# Mutating a Three-Helix Minibinder Against a Bacterial Four Helix Bundle Protein

The target is a four helix bundle protein from Bacteria.

Target sequence: MGKVFDIKDRTFQYALKAIEVYNKLQSQKNSAGWIIGKQYLRSATSIGANIQEAQSGESKADFIHKYSIAQKEARESLYWLNLLKASKILHNEDLEYLIKETNEIISVITKIIVNTKNGLKNGKKQ

Starting binder sequence: MTREEYRAMHRRNYARMVEAARELGKKLDPDDEASFEEYARAVTDFFITGSPEAEERLAEFLAKFR

Structure prediction before any mutation:
Amino acid sequence: MGKVFDIKDRTFQYALKAIEVYNKLQSQKNSAGWIIGKQYLRSATSIGANIQEAQSGESKADFIHKYSIAQKEARESLYWLNLLKASKILHNEDLEYLIKETNEIISVITKIIVNTKNGLKNGKKQ
Amino acid sequence: MTREEYRAMHRRNYARMVEAARELGKKLDPDDEASFEEYARAVTDFFITGSPEAEERLAEFLAKFR
Repeated sequence: MGKVFDIKDRTFQYALKAIEVYNKLQSQKNSAGWIIGKQYLRSATSIGANIQEAQSGESKADFIHKYSIAQKEARESLYWLNLLKASKILHNEDLEYLIKETNEIISVITKIIVNTKNGLKNGKKQ
Repeated sequence: MTREEYRAMHRRNYARMVEAARELGKKLDPDDEASFEEYARAVTDFFITGSPEAEERLAEFLAKFR
């Protein structure tokens, strides 16, 4: 119920923060930050885009599929964030926030997928 | 995720980094298998262990992209 709406707003705010961090990376004289940051921005903004597409309501299977794509994009975002961490390009506060928030988004998306799949298995009619 | 799926992910992501680097004029070879293997090992070790040594090795590799 509230979790689907929470994740929509949450992934939108996450995308805004990712854009902010990308702008900081672009301002530095370190092309590794630009290279890795570009990849991070693409995957980070795709999370919310797929969540929004899931709202089209074609079927529960389509909903699960779009959320699974969003989950994949969130895991890829974590990949890029960990590379940014290792490269020591970005200030730790933004990086620590995004790593924590990405893990929480993955957890929420996973729960939504599992709960939706359980609803399909149980049939609710039984 | 399987070992093959992780390796495919590393290869895809490495290729994207090399492509972006070449757009900036870096002379990185996208077909350099040895460089890919070094990347894949360094990133895997860092993700698994999180050790300062693994982090330093990955940082040293990523310096190629500066």

The structures described here were computed, and the verdicts on binding come from predicted interface scores; no affinity was measured.

## p.Asn13Tyr

Incorporating p.Asn13Tyr was predicted not to alter affinity, so the starting binder remained the best design so far. Position 13 lies in the binder's first helix, where Asn13 rested against the target's Tyr79 and Trp80. The new tyrosine kept both neighbors and added the target's Glu76. Elsewhere, the binder's Arg66 gained contact with the target's Asn30, while the binder's Tyr39 lost its packing on the target's Leu83. An aromatic ring probably suits these aromatic neighbors about as well as the small polar side chain did.

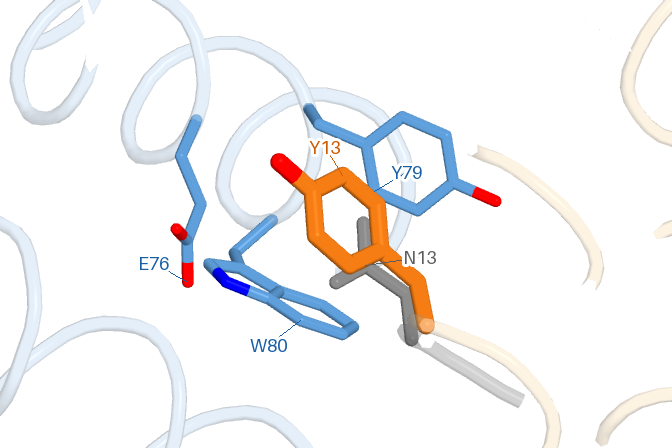
Close-up of p.Asn13Tyr, with the old side chain in gray, the new one in orange and the target's Glu76, Tyr79 and Trp80 in blue. Throughout, dashed lines are the polar contacts of just the one model drawn; the text follows the consensus of the predictions, so the two can differ.

## p.Leu24Asp

The p.Leu24Asp mutant, compared with the best design so far, was expected to bind the target much more weakly, and it was set aside. Leu24 sits near the end of the binder's first helix, and it had nestled against the target's Ser31, Trp34 and Ile35. Aspartate kept only a faint contact with Ser31. The binder's Val43 picked up contacts with the target's Tyr79 and Leu83, but the prediction was still poor. The likely reason is that a short, charged side chain cannot replace a greasy one beside tryptophan and isoleucine.

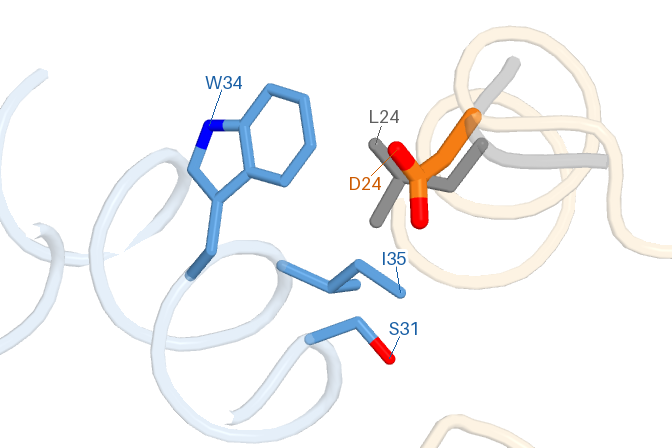
Close-up of p.Leu24Asp beside the target's Ser31, Trp34 and Ile35.

## p.Ala21Pro

With p.Ala21Pro, the binder appeared, in the model, to bind the target far less tightly, and the starting binder stayed in place. Ala21 is in the first helix and had only a light contact with the target's Ile35, so little direct contact was at stake. The mutant's complex could not be modeled with confidence, which means no new contacts can be read from it. Proline commonly disrupts a helix when placed within one, and that probably mattered more here than the lost touch on Ile35.

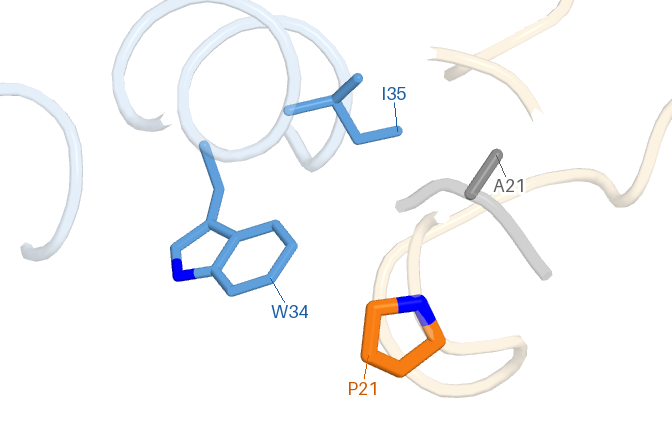
Close-up of p.Ala21Pro, with the mutant laid onto the earlier design's pose, near the target's Trp34 and Ile35.

## p.Phe47Ala

It was the p.Phe47Ala mutant whose binding was assessed next, and that binding was predicted to be far weaker than that of the best design so far, which was kept. Phe47, in the binder's second helix, had packed against the target's Tyr79 and Asn82. With alanine there, the model gave no trustworthy placement of the binder. Alanine removes the whole aromatic ring, so the plausible reading is that the interface lost hydrophobic bulk it needed.

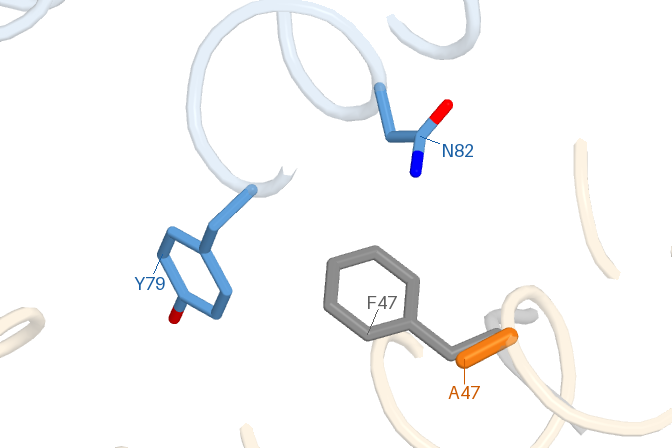
Close-up of p.Phe47Ala near the target's Tyr79 and Asn82.

## p.Tyr39Phe

p.Tyr39Phe in the binder was expected to lower affinity for the target, and the mutation was not carried forward. Tyr39, in the second helix, had made a hydrogen bond to the target's Tyr79 and packed on its Leu83. Phenylalanine lay against both residues but, lacking the hydroxyl group, could not keep the hydrogen bond. The binder's Val43 gained contacts with Tyr79 and Leu83, while the backbone of the binder's Phe65 lost its hydrogen bond to the target's Ser31. The missing hydroxyl is a reasonable suspect, though the change at Phe65 may also have contributed.

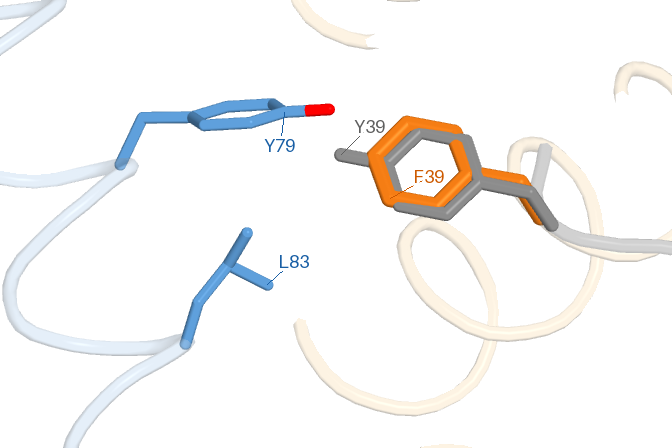
Close-up of p.Tyr39Phe with the target's Tyr79 and Leu83.

## p.Phe47Tyr

Next p.Phe47Tyr was tried; binding to the target dropped, per the model, and Phe47 was retained. Tyrosine held the same position against the target's Tyr79 and Asn82, and even added a hydrogen bond to Asn82. Away from the mutation, the binder's Tyr39 no longer packed on the target's Leu83. The contacts at position 47 do not explain the weaker prediction. One possibility is that the added hydroxyl carried a cost in a spot that had held a purely hydrophobic ring.

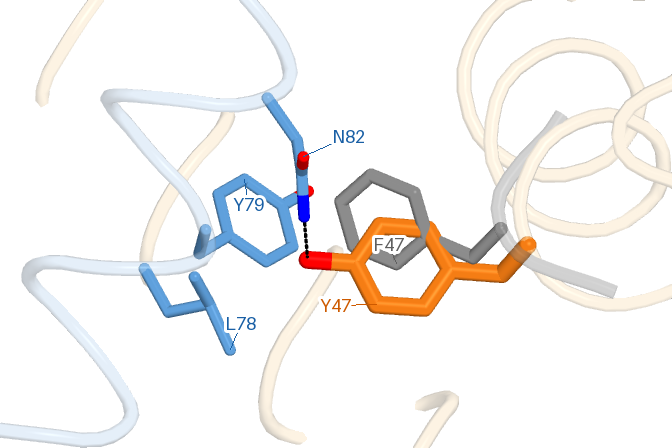
Close-up of p.Phe47Tyr with the target's Leu78, Tyr79 and Asn82.

## p.Phe65Met

Incorporating p.Phe65Met was predicted to reduce affinity greatly, so the best design so far was again unchanged. Phe65 lies near the end of the binder's third helix. Its ring had packed on the target's Ala32 and Ile35, while its backbone made hydrogen bonds to Ser31 and to the backbone of Ala32. The methionine mutant gave no reliable complex, so the fate of those bonds is unknown. Methionine is hydrophobic too, which suggests that the flat, rigid aromatic ring was what this position relied on.

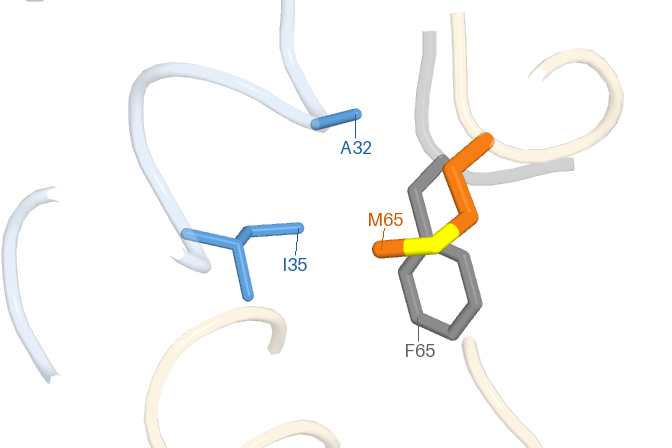
Close-up of p.Phe65Met near the target's Ala32 and Ile35.

## p.Met17Arg

The p.Met17Arg mutant, compared with the best design so far, was expected to bind the target much more weakly, and it was dropped. Met17 sits in the middle of the first helix, where it had covered the target's Ile35 and Trp80. With arginine, the model could not settle on a dependable complex. A long, positively charged side chain is costly to bury against hydrophobic neighbors, and that is the probable cause.

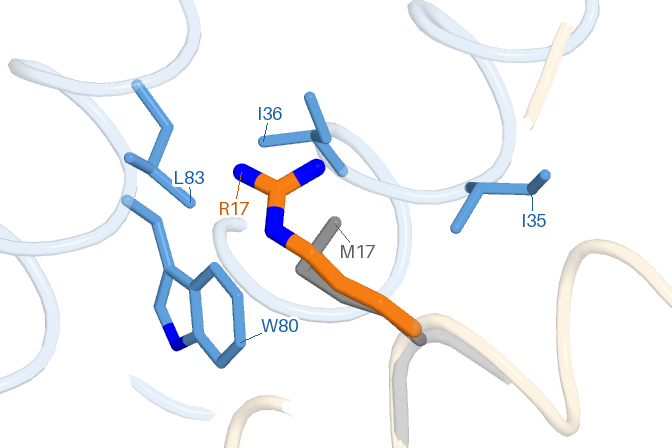
Close-up of p.Met17Arg, with the mutant laid onto the earlier design's pose, near the target's Ile35, Ile36, Trp80 and Leu83.

## p.Phe47Gln

With p.Phe47Gln, the binder appeared, in the model, to bind the target less tightly, and Phe47 stayed. Glutamine kept no more than a slight contact with the target's Tyr79 and lost Asn82. The binder's Val43, also in the second helix, gained contacts with the target's Tyr79 and Leu83, without rescuing the prediction. Glutamine has some length but is polar, so it probably made a poor substitute for a hydrophobic ring.

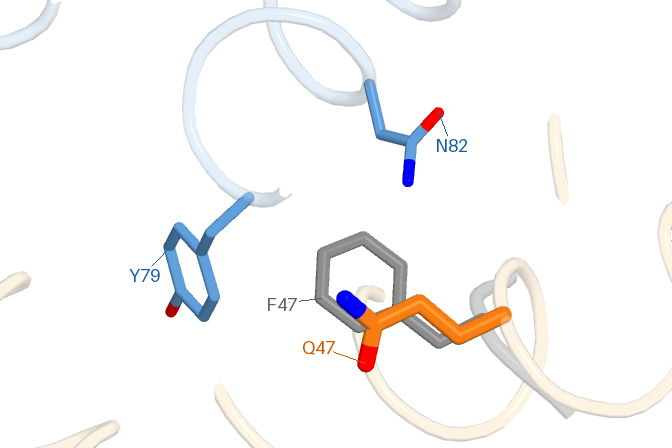
Close-up of p.Phe47Gln with the target's Tyr79 and Asn82.

## p.Phe47Asp

It was the p.Phe47Asp mutant whose binding was assessed here, and that binding was predicted to be far weaker than that of the best design so far, which was retained. Aspartate held no lasting contact with the target, so the packing on Tyr79 and Asn82 was gone. The binder's Tyr39 also lost its packing on the target's Leu83. Aspartate is both small and charged, and either property could have undermined a position that had been filled by a large hydrophobic side chain.

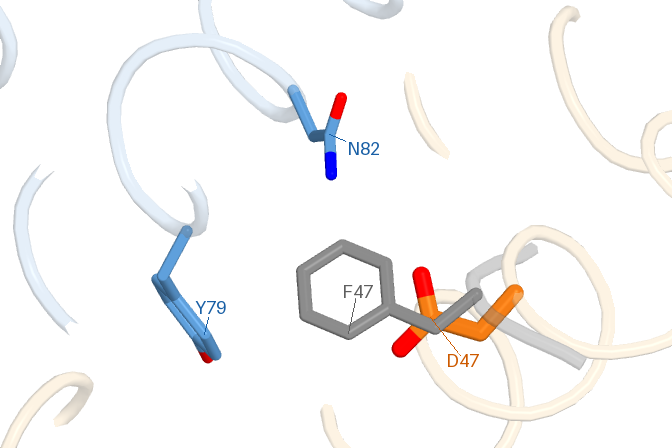
Close-up of p.Phe47Asp near the target's Tyr79 and Asn82.

## p.Val43Leu

p.Val43Leu in the binder was expected to lower affinity for the target by a wide margin, and valine was kept. Val43 is in the second helix and had only grazed the target's Tyr79 and Leu83. Leucine is just slightly larger and equally hydrophobic, yet the model no longer gave a confident complex. The contacts do not show why. Tight space around position 43 is a possible explanation, but not one this model can confirm.

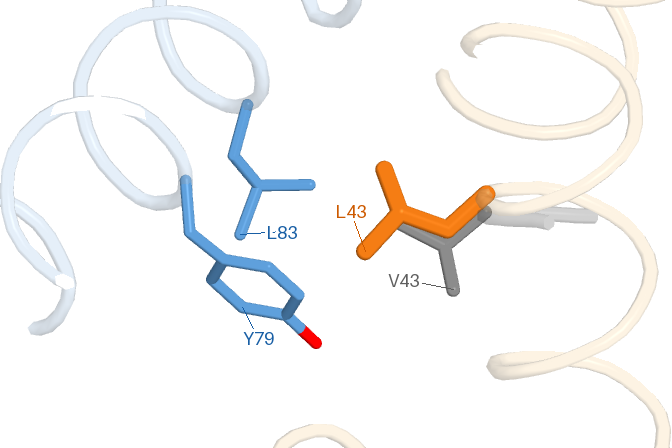
Close-up of p.Val43Leu near the target's Tyr79 and Leu83.

## p.Ala63Lys

Next p.Ala63Lys was tried; binding to the target rose, per the model, and the mutation was carried forward. The best design so far now had Lys63. This position is in the binder's third helix, and neither the alanine nor the lysine made a steady contact with the target. The one recorded change was a loss: the binder's Tyr39 no longer packed on the target's Leu83. The contacts therefore do not explain the gain, which must have come from something less direct than a new touch on the target.

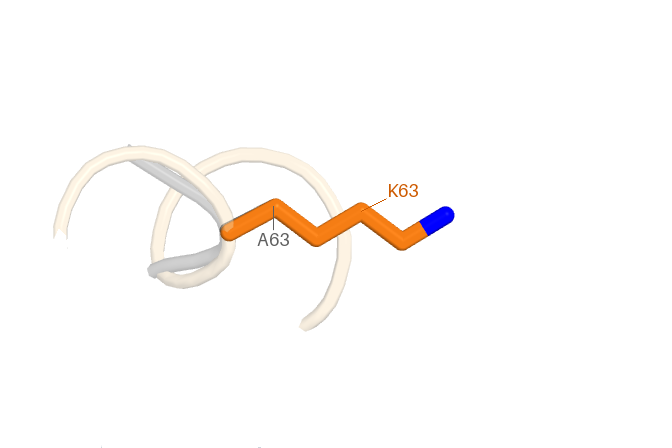
Close-up of p.Ala63Lys, where no target residue is close enough to be drawn.

## p.Ala21Met

Incorporating p.Ala21Met into the Lys63 design was predicted to reduce affinity greatly, so Ala21 remained. Methionine made more contact than alanine had, packing on the target's Ser31 and Ile35 where alanine had only brushed Ile35. In the same model, however, the binder's neighboring Leu24 lost its own packing on Ile35. The larger side chain may have crowded out a better-placed one, so that the added contact was no net benefit.

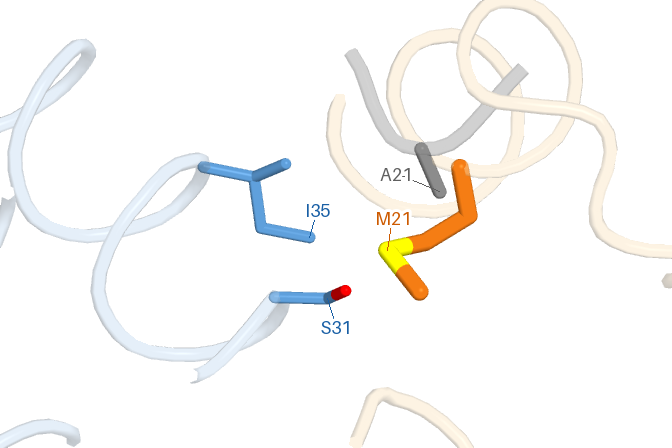
Close-up of p.Ala21Met with the target's Ser31 and Ile35.

## p.Ala20Gly

The p.Ala20Gly mutant, compared with the best design so far, was expected to bind the target more tightly, and it was carried forward. The best design so far now combined Gly20 with Lys63. Ala20, in the first helix, had packed on the target's Ile35; glycine, with no side chain beyond a hydrogen, left only a trace of that contact. Losing contact does not account for a gain. Extra room for the helix against the target is one possible reason, though glycine usually makes a helix less stable.

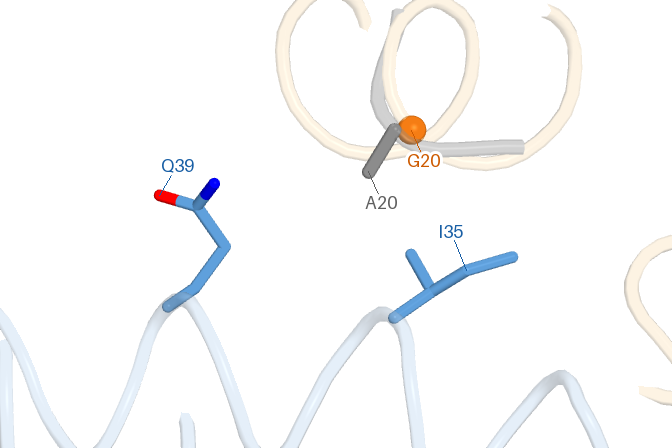
Close-up of p.Ala20Gly with the target's Ile35 and Gln39.

## p.Phe47Met

With p.Phe47Met, the binder appeared, in the model, to bind the target just as tightly, so the design with Gly20 and Lys63 stayed the reference. Methionine still packed on the target's Tyr79 but gave up Asn82. It is large and hydrophobic, like phenylalanine, and this probably let it stand in for the ring. Alanine, tyrosine, glutamine and aspartate had all been predicted to weaken binding at this position, though in earlier backgrounds.

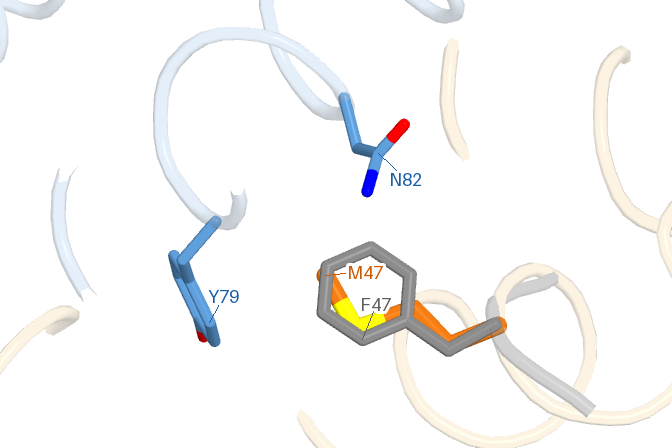
Close-up of p.Phe47Met with the target's Tyr79 and Asn82.

## p.Arg66Gln

It was the p.Arg66Gln mutant whose binding was assessed next, and that binding was predicted to be on par with that of the best design so far, which did not change. Arg66 is the binder's last residue, in a loop, and had lightly touched the target's Asn30, Ser31 and Ala32. Glutamine settled against Asn30 alone. Removing the positive charge made little difference, presumably because the arginine had no strong partner there.

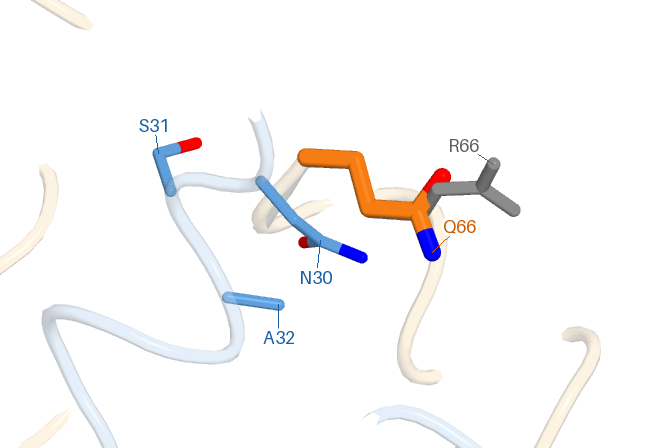
Close-up of p.Arg66Gln with the target's Asn30, Ser31 and Ala32.

## p.Leu24Ala

p.Leu24Ala in the binder was expected to lower affinity for the target, and leucine was kept. In the current background Leu24 packed on the target's Trp34 and Ile35; alanine held on to Trp34 only. The binder's Met17 also lost its packing on Ile35, and the binder's Lys26 lost a hydrogen bond to the target's Ser31. Alanine is hydrophobic but small, so it probably left the area around Ile35 poorly filled.

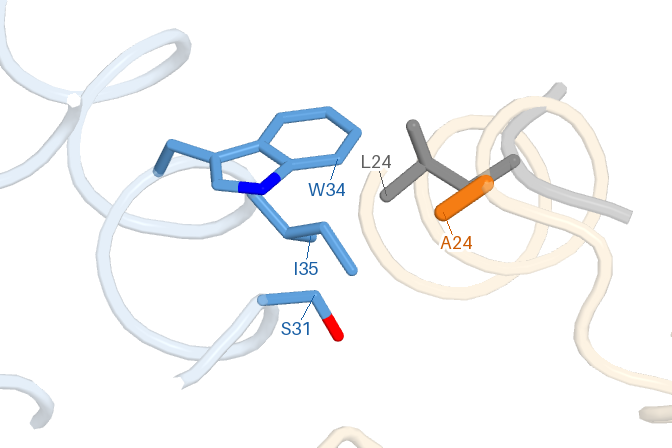
Close-up of p.Leu24Ala with the target's Ser31, Trp34 and Ile35.

## p.Glu19Arg

Next p.Glu19Arg was tried; binding to the target held steady, per the model, and the best design so far was left as it was. Glu19 is in the first helix, but neither it nor the arginine made a steady contact with the target. Even a full reversal of charge seemed to matter little here, most likely because the side chain had no close target partner.

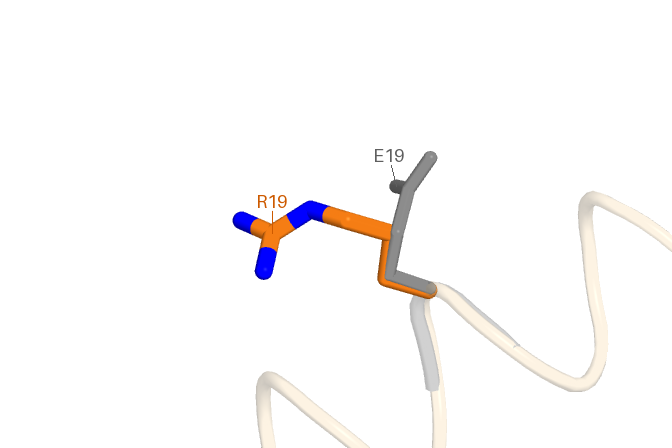
Close-up of p.Glu19Arg, where no target residue is close enough to be drawn.

## p.Asn13Glu

Incorporating p.Asn13Glu was predicted to reduce affinity greatly, and Asn13 was kept. Glutamate packed on the target's Tyr79 and Trp80, as asparagine had, and also reached Glu76. That brought two negative charges close together, and their repulsion is the likely problem. The earlier tyrosine had touched the same three target residues without a predicted penalty, which points to charge rather than size.

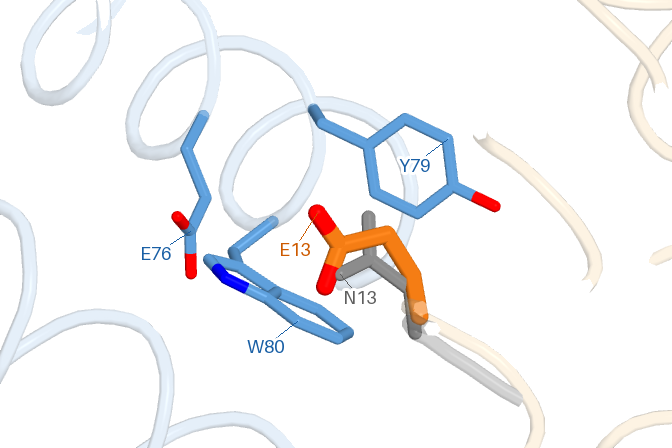
Close-up of p.Asn13Glu with the target's Glu76, Tyr79 and Trp80.

## The Best Design Overall

The best design overall was the starting binder with p.Ala20Gly + p.Ala63Lys, predicted to bind far more strongly than the start.

Final binder sequence: MTREEYRAMHRRNYARMVEGARELGKKLDPDDEASFEEYARAVTDFFITGSPEAEERLAEFLKKFR

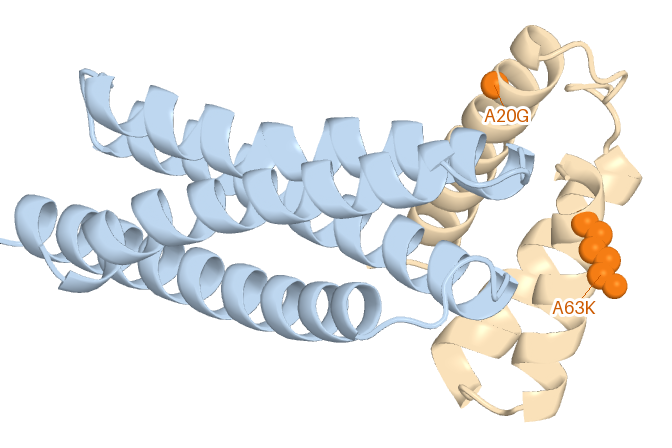
The whole final complex, with the target in pale blue, the binder in pale orange and the side chains at the two mutated positions, 20 and 63, as orange spheres.

## What This Target Wants From a Binder

The predictions favor a hydrophobic core of contacts on the target's Ile35, Trp34, Tyr79, Trp80 and Leu83. In the binder, Met17 and Leu24 serve this surface from the first helix, and the predictions disfavor charge at either position; at 24, even the smaller alanine fell short. Position 47 favors a large, hydrophobic side chain, with phenylalanine and methionine about equal. Position 65 favors phenylalanine over methionine.

Polar chemistry has a place too. Tyr39 appears to benefit from its hydroxyl, which can hydrogen bond to the target's Tyr79. Position 13 accepts asparagine or tyrosine, but a negative charge beside the target's Glu76 is best avoided. In the final model, the binder's Arg16 forms a salt bridge with that same Glu76, Glu23 pairs with the target's Lys38 and Glu55 with its Lys88. These pairs look sensible, but no mutation tested them.

Bulk needs care. Neither proline nor methionine was favored at position 21, nor leucine at 43, while glycine was favored at 20 in the design that already had Lys63. More contact did not reliably mean a better prediction. Lys63 helped without touching the target, for reasons the contacts leave open, whereas changes at 19 and 66 made little difference.